# Shaping a nanobody against a DUF6916 family protein

The target is a DUF6916 family protein from Tateyamaria, or possibly one domain of it. Its site combines strands with neighbouring loops and offers prolines, hydrophobic side chains and acidic groups.

Target sequence: MSDILKLTSDLFEPHVGADLIVHLDDGAPFPITLTKVTGAGNPVSEDEKSGGAAHTAFVLDLKGPVEPVLPSLTFPVSAENIPPTPVFISAHAQDEGGTYYSIVIS

Starting nanobody: QVQLVESGGGLVQSGDSLRLSCTASGRLSSFFLVGWYRQAPGKRRELVADILSDGRTLYADSVKGRFTISRDNTKDTVYLQMNSLKPEDTAVYYCNAFSREEHENYWGKGTQVTVSS

Numbering runs sequentially along each chain rather than following an antibody scheme. Nothing here is measured: structures and outcomes alike are computed predictions. Each design makes replacements in the current lead, initially the starting nanobody, and is compared with it.

## CDR1 and CDR3

Q: With F32L and L33Y, is the nanobody a tighter or a looser binder?

A: Far looser, by prediction. In the lead's CDR1, F32 rests against target D19 and P31, and L33 against target I21 and P29. Removing one ring and adding another may spoil that fit, but no reliable pose emerges to show how.

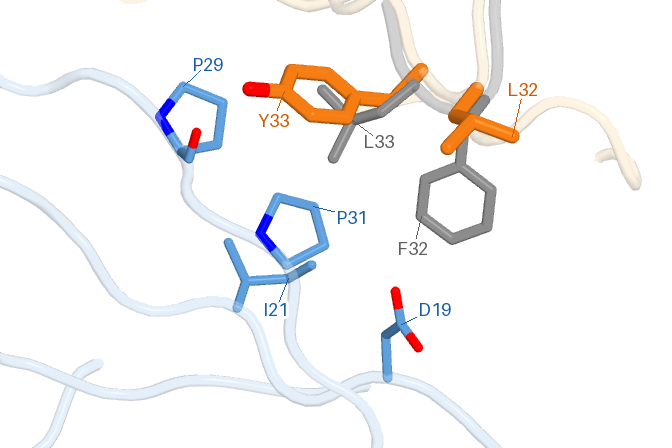
F32L and L33Y laid onto the earlier pose near target D19, I21, P29 and P31, with old side chains gray, new ones orange and target residues blue. These views use one predicted model apiece and draw its polar contacts as dashes; only those that persist from model to model count as bonds in the text.

Q: How would T57R with R100L change engagement?

A: Predicted engagement weakens greatly. T57 in CDR2 only grazes target E80, while R100 in CDR3 forms a salt bridge with target D19. Leucine cannot supply that charge, a plausible cost, though the variant's placement is uncertain.

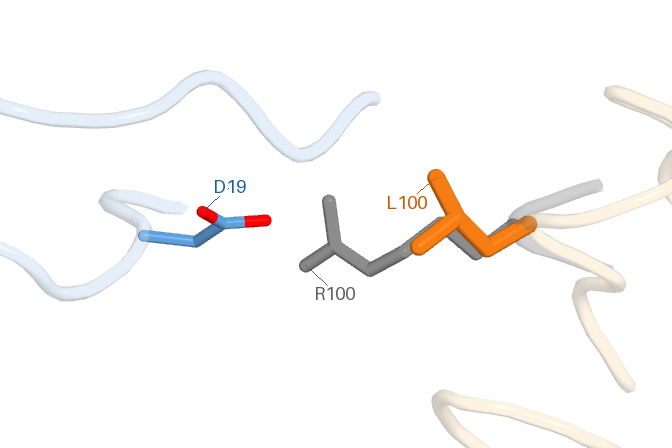
R100L laid onto the earlier pose beside target D19.

Q: How does the design carrying F32Y and N96E bind?

A: Much more weakly, in the model. Tyrosine adds a hydroxyl to the ring beside target D19 and P31, while glutamate puts charge where CDR3's N96 meets target P29. Without a dependable pose, neither can be singled out.

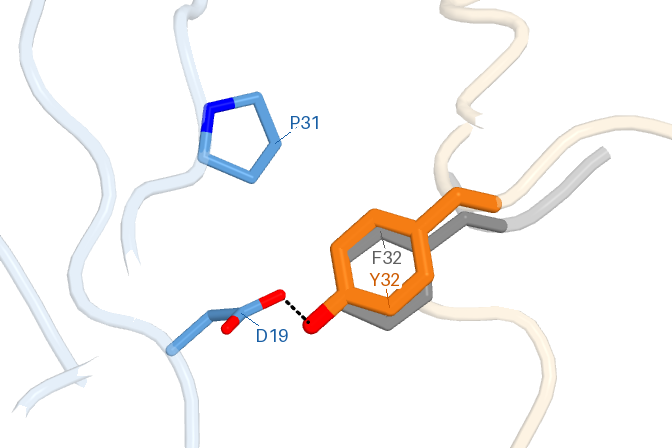
F32Y with target D19 and P31.

Q: Is F98Y with N105H positive, negative or null for affinity?

A: Strongly negative, the prediction says. In CDR3, F98 lies on target P31, and N105 packs against target P29 and hydrogen-bonds to its backbone. Larger side chains may fit poorly here, but the modelled complex is too uncertain to tell.

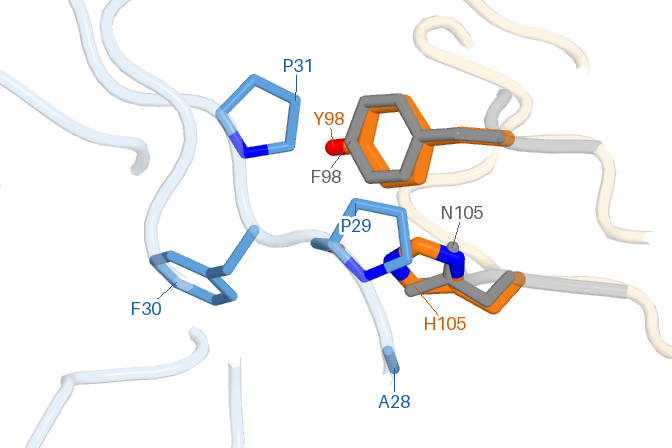
F98Y and N105H laid onto the earlier pose near target A28, P29, F30 and P31.

Q: Would L33K with H103W disrupt binding?

A: Yes, severely, as computed. Lysine brings charge to the greasy contact with target I21 and P29. Tryptophan adds bulk where CDR3's H103 meets target F30, P65 and P68. Either could hurt, and no trustworthy pose separates them.

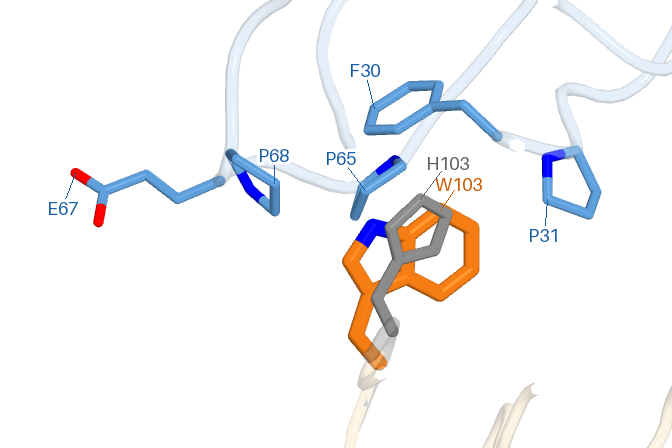
H103W laid onto the earlier pose near target F30, P65 and P68.

Q: Will the target be bound less tightly after R100K and H103Q?

A: No, more tightly by prediction, so this becomes the current lead. K100 preserves the salt bridge to target D19. Q103 keeps contact with target P65 but gives up F30 and P68, so the contacts do not explain the gain.

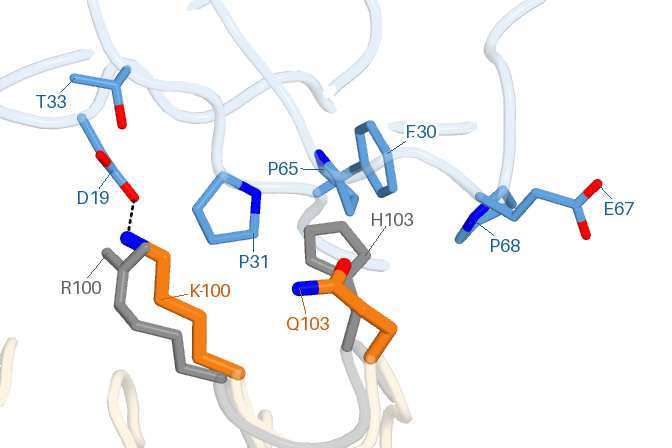
R100K and H103Q with target D19, F30, P65 and P68.

## CDR2 and its surroundings

Q: Do D50E and T57V make a tighter or a looser binder?

A: A far looser one, as modelled. In CDR2, D50 brushes target I21 and H23; E50 brushes only I21, and V57 makes no lasting contact. Binder L33 and L58 also lose target I21, and binder L47 loses target P84, suggesting that these marginal positions affect how their neighbours sit.

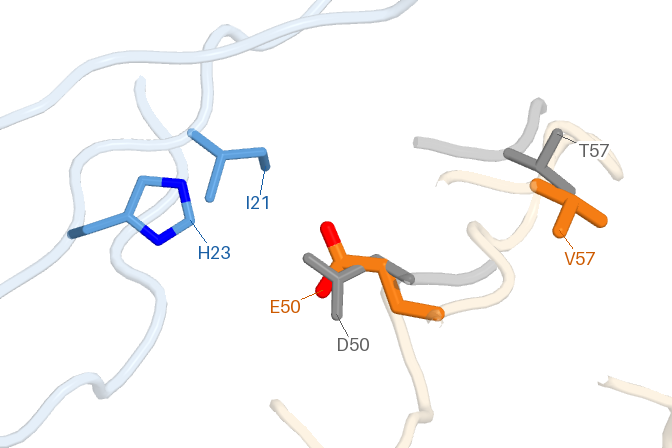
D50E and T57V with target I21 and H23.

Q: How would L33G with D50Y change engagement?

A: It is expected to weaken sharply. Glycine removes the side chain covering target I21 and P29, and tyrosine adds a large ring near target I21 and H23. A cavity or crowding is conceivable, but no convincing pose appears.

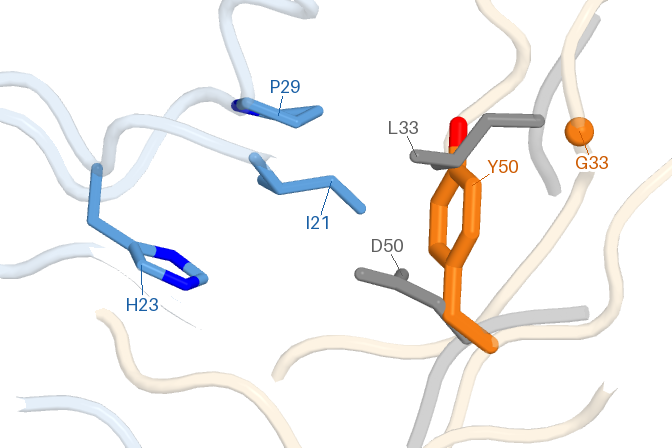
L33G and D50Y with target I21, H23 and P29.

Q: How does the R56L, L58R design compare with the current lead?

A: Its predicted binding is much weaker. In CDR2, L56 loses the contact R56 makes with target E80. R58 leaves target I21, S78, A79 and E80 to pack on target V69 and hydrogen-bond to its backbone. The pose shifts, costing contacts with target I21, G27 and D26 elsewhere, probably more than the new bond repays.

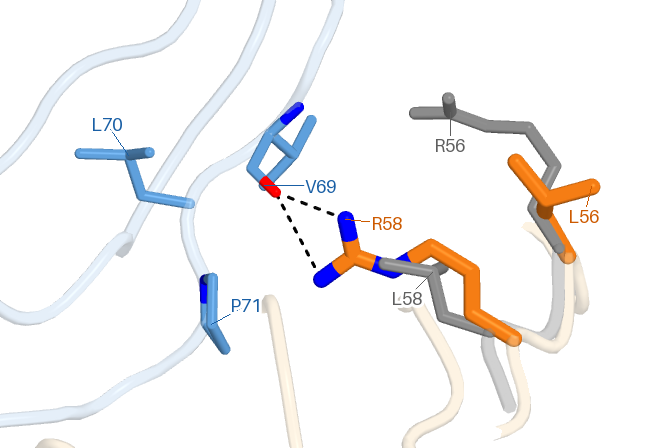
R56L and L58R near target V69, L70 and P71, with the old binder laid onto the new pose.

Q: How would you rate R56Y with T57H for affinity?

A: Negative, most likely, going by the model. Y56 packs on target A79 and E80 and hydrogen-bonds to the backbone of E80 and N81. However, H57 has no steady partner, binder L47 loses target P84, and binder L58 loses target I21. Those losses may outweigh the added bonds.

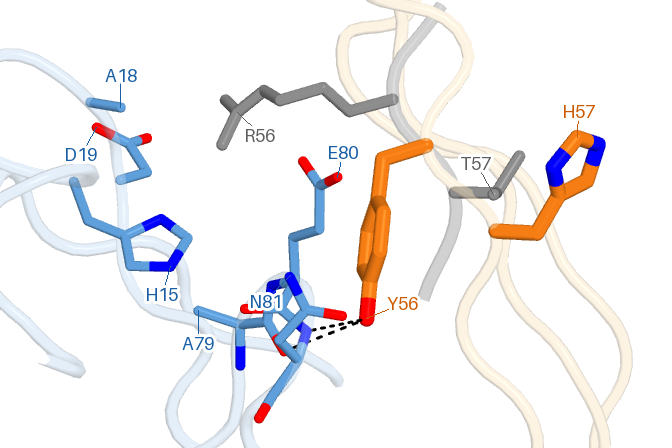
R56Y and T57H with target A79, E80 and N81.

## Around target D19 and P29

Q: Would T57R with N105L disrupt binding?

A: Yes, a large loss is predicted, with no credible pose. Leucine lacks the amide with which N105 hydrogen-bonds to the backbone of target P29. Yet T57R, near target E80, now figures in a second poor design and could equally be responsible.

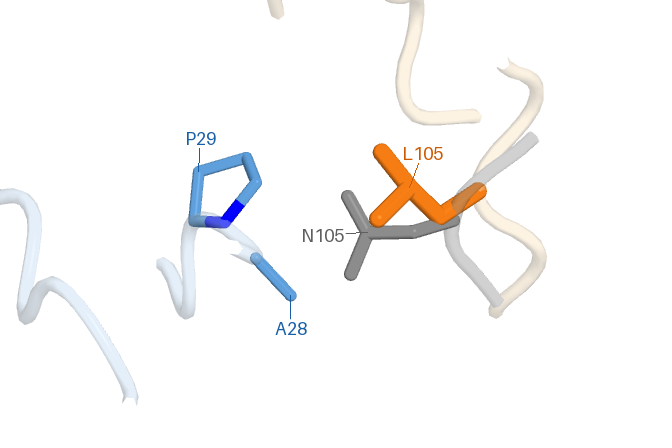
N105L with target A28 and P29.

Q: Will the target be held less tightly after S30G and K100E?

A: Yes, less tightly, as computed. Position 30 in CDR1 has no stable contact before or after. E100 abandons the salt bridge with target D19 and meets target H92 in a different pose, plausibly because like charges repel.

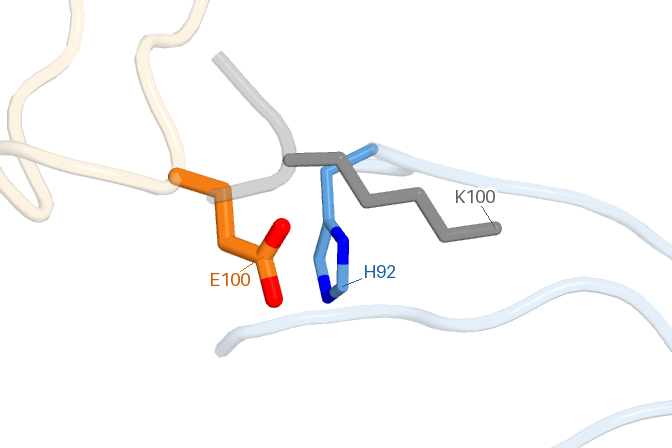
K100E beside target H92, with the old binder laid onto the new pose.

Q: Is the F32Y, L33I design tighter or looser?

A: Tighter, by prediction, and it becomes the current lead. Y32 retains packing on target D19 and P31 and adds a hydrogen bond to D19. I33 keeps target P29 and trades I21 for P31. Framework Y37 gains target H23, while binder N105 stops packing on P29. Both replacements may contribute, and F32Y's earlier poor showing may reflect its partner, N96E.

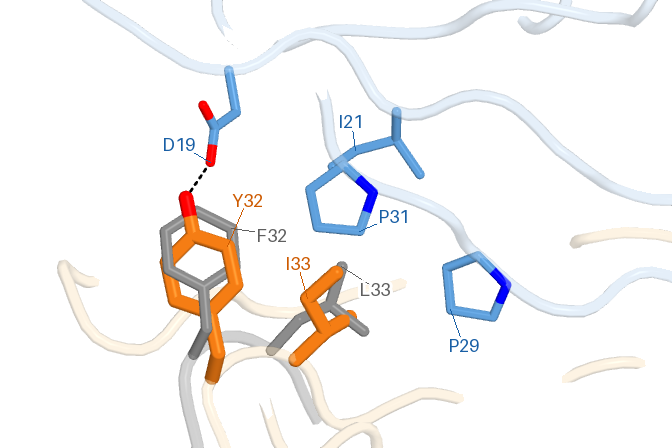
F32Y and L33I with target D19, I21, P29 and P31.

Q: How would K100H with N105V change engagement?

A: Modelled engagement falls steeply. Histidine, shorter and mostly neutral, is a poor substitute in the salt bridge with target D19. Valine puts a branched, nonpolar group where N105 now touches target A28. The pose is unresolved, so both explanations remain inferences.

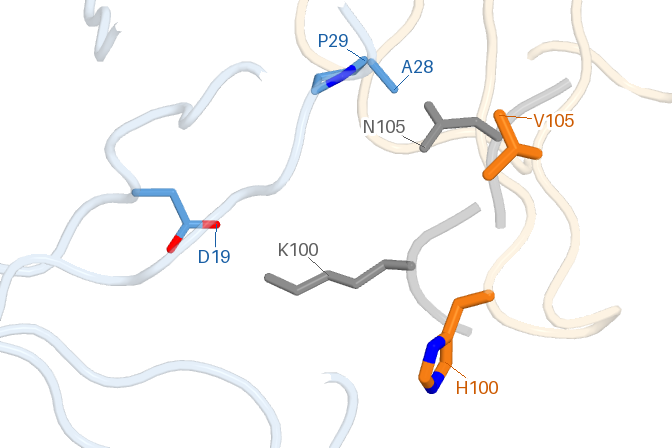
K100H and N105V laid onto the earlier pose near target D19, A28 and P29.

## The target's S78 and P31 surfaces

Q: How does the design with L58Y and F98W bind?

A: More weakly, the model predicts. Y58 keeps target I21, S78 and A79, adds E80 and hydrogen-bonds to the backbone of D19. W98 stays on target P31, and framework R44 gains a hydrogen bond to target D25's backbone. These richer contacts leave the decline unexplained.

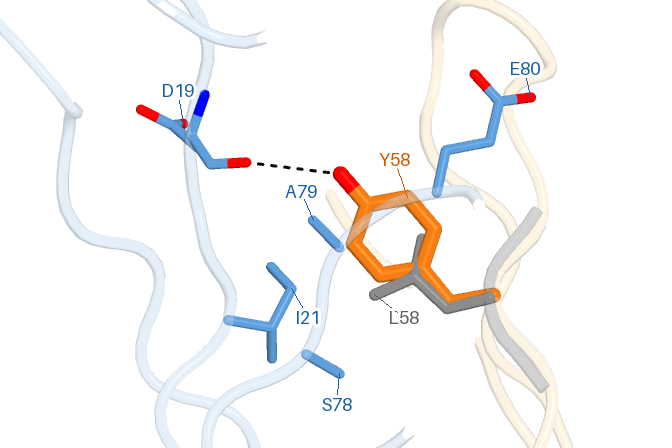
L58Y with target D19, I21, S78, A79 and E80.

Q: Is L58I with Q103F positive, negative or null for affinity?

A: Positive, most likely, in the prediction, and both are kept. I58 holds target S78 and A79 but releases I21. Where Q103 touches only target P65, F103 covers F30, P31, P65 and P68, and binder N105 regains P29. A phenyl ring suits this proline-rich patch, although its share of the gain is not isolated.

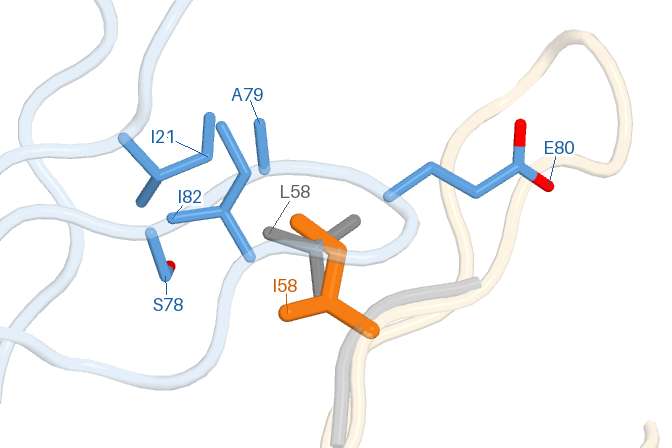
L58I with target I21, S78, A79 and E80.

## What this target wants

The best design carries F32Y, L33I, L58I, R100K and H103F, the last by way of glutamine. It is predicted to bind far better than the start, with a confidently modelled interface.

Its sequence: QVQLVESGGGLVQSGDSLRLSCTASGRLSSFYIVGWYRQAPGKRRELVADILSDGRTIYADSVKGRFTISRDNTKDTVYLQMNSLKPEDTAVYYCNAFSKEEFENYWGKGTQVTVSS

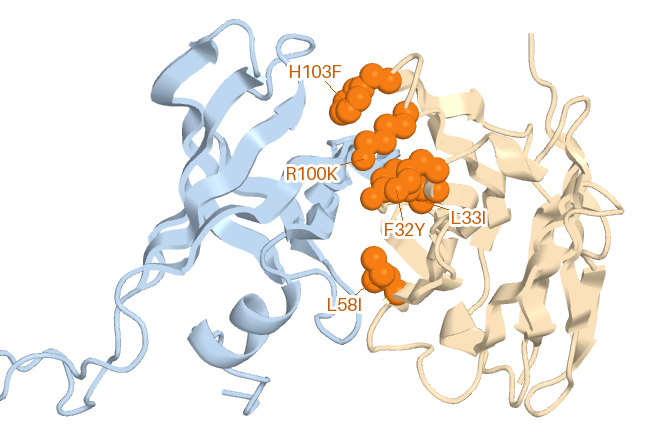
The final complex, target pale blue and binder pale orange, with side chains that differ from the start as orange spheres.

The predictions favor nonpolar cover for the target's prolines: binder I33 and F98 around target P29 and P31, and F103 across target F30, P31, P65 and P68. At target D19, they favor a lasting positive charge at binder position 100 and a hydrogen-bonding ring at 32. They also favor a compact aliphatic residue at 58, against target S78 and A79, and keeping binder N96 and N105 beside target P29.

The untouched framework carries contacts too: R44 and R45 engage target D25 and D26, while Y37, L47 and W107 pack along the stretch from target H23 to P29.

The predictions discourage losing the positive charge at 100, putting glycine, lysine or tyrosine at 33, enlarging 58 or 98, and altering 50, 56, 57 or 105. Because every replacement comes paired with another, these warnings are tendencies, and added contacts alone do not guarantee a better prediction.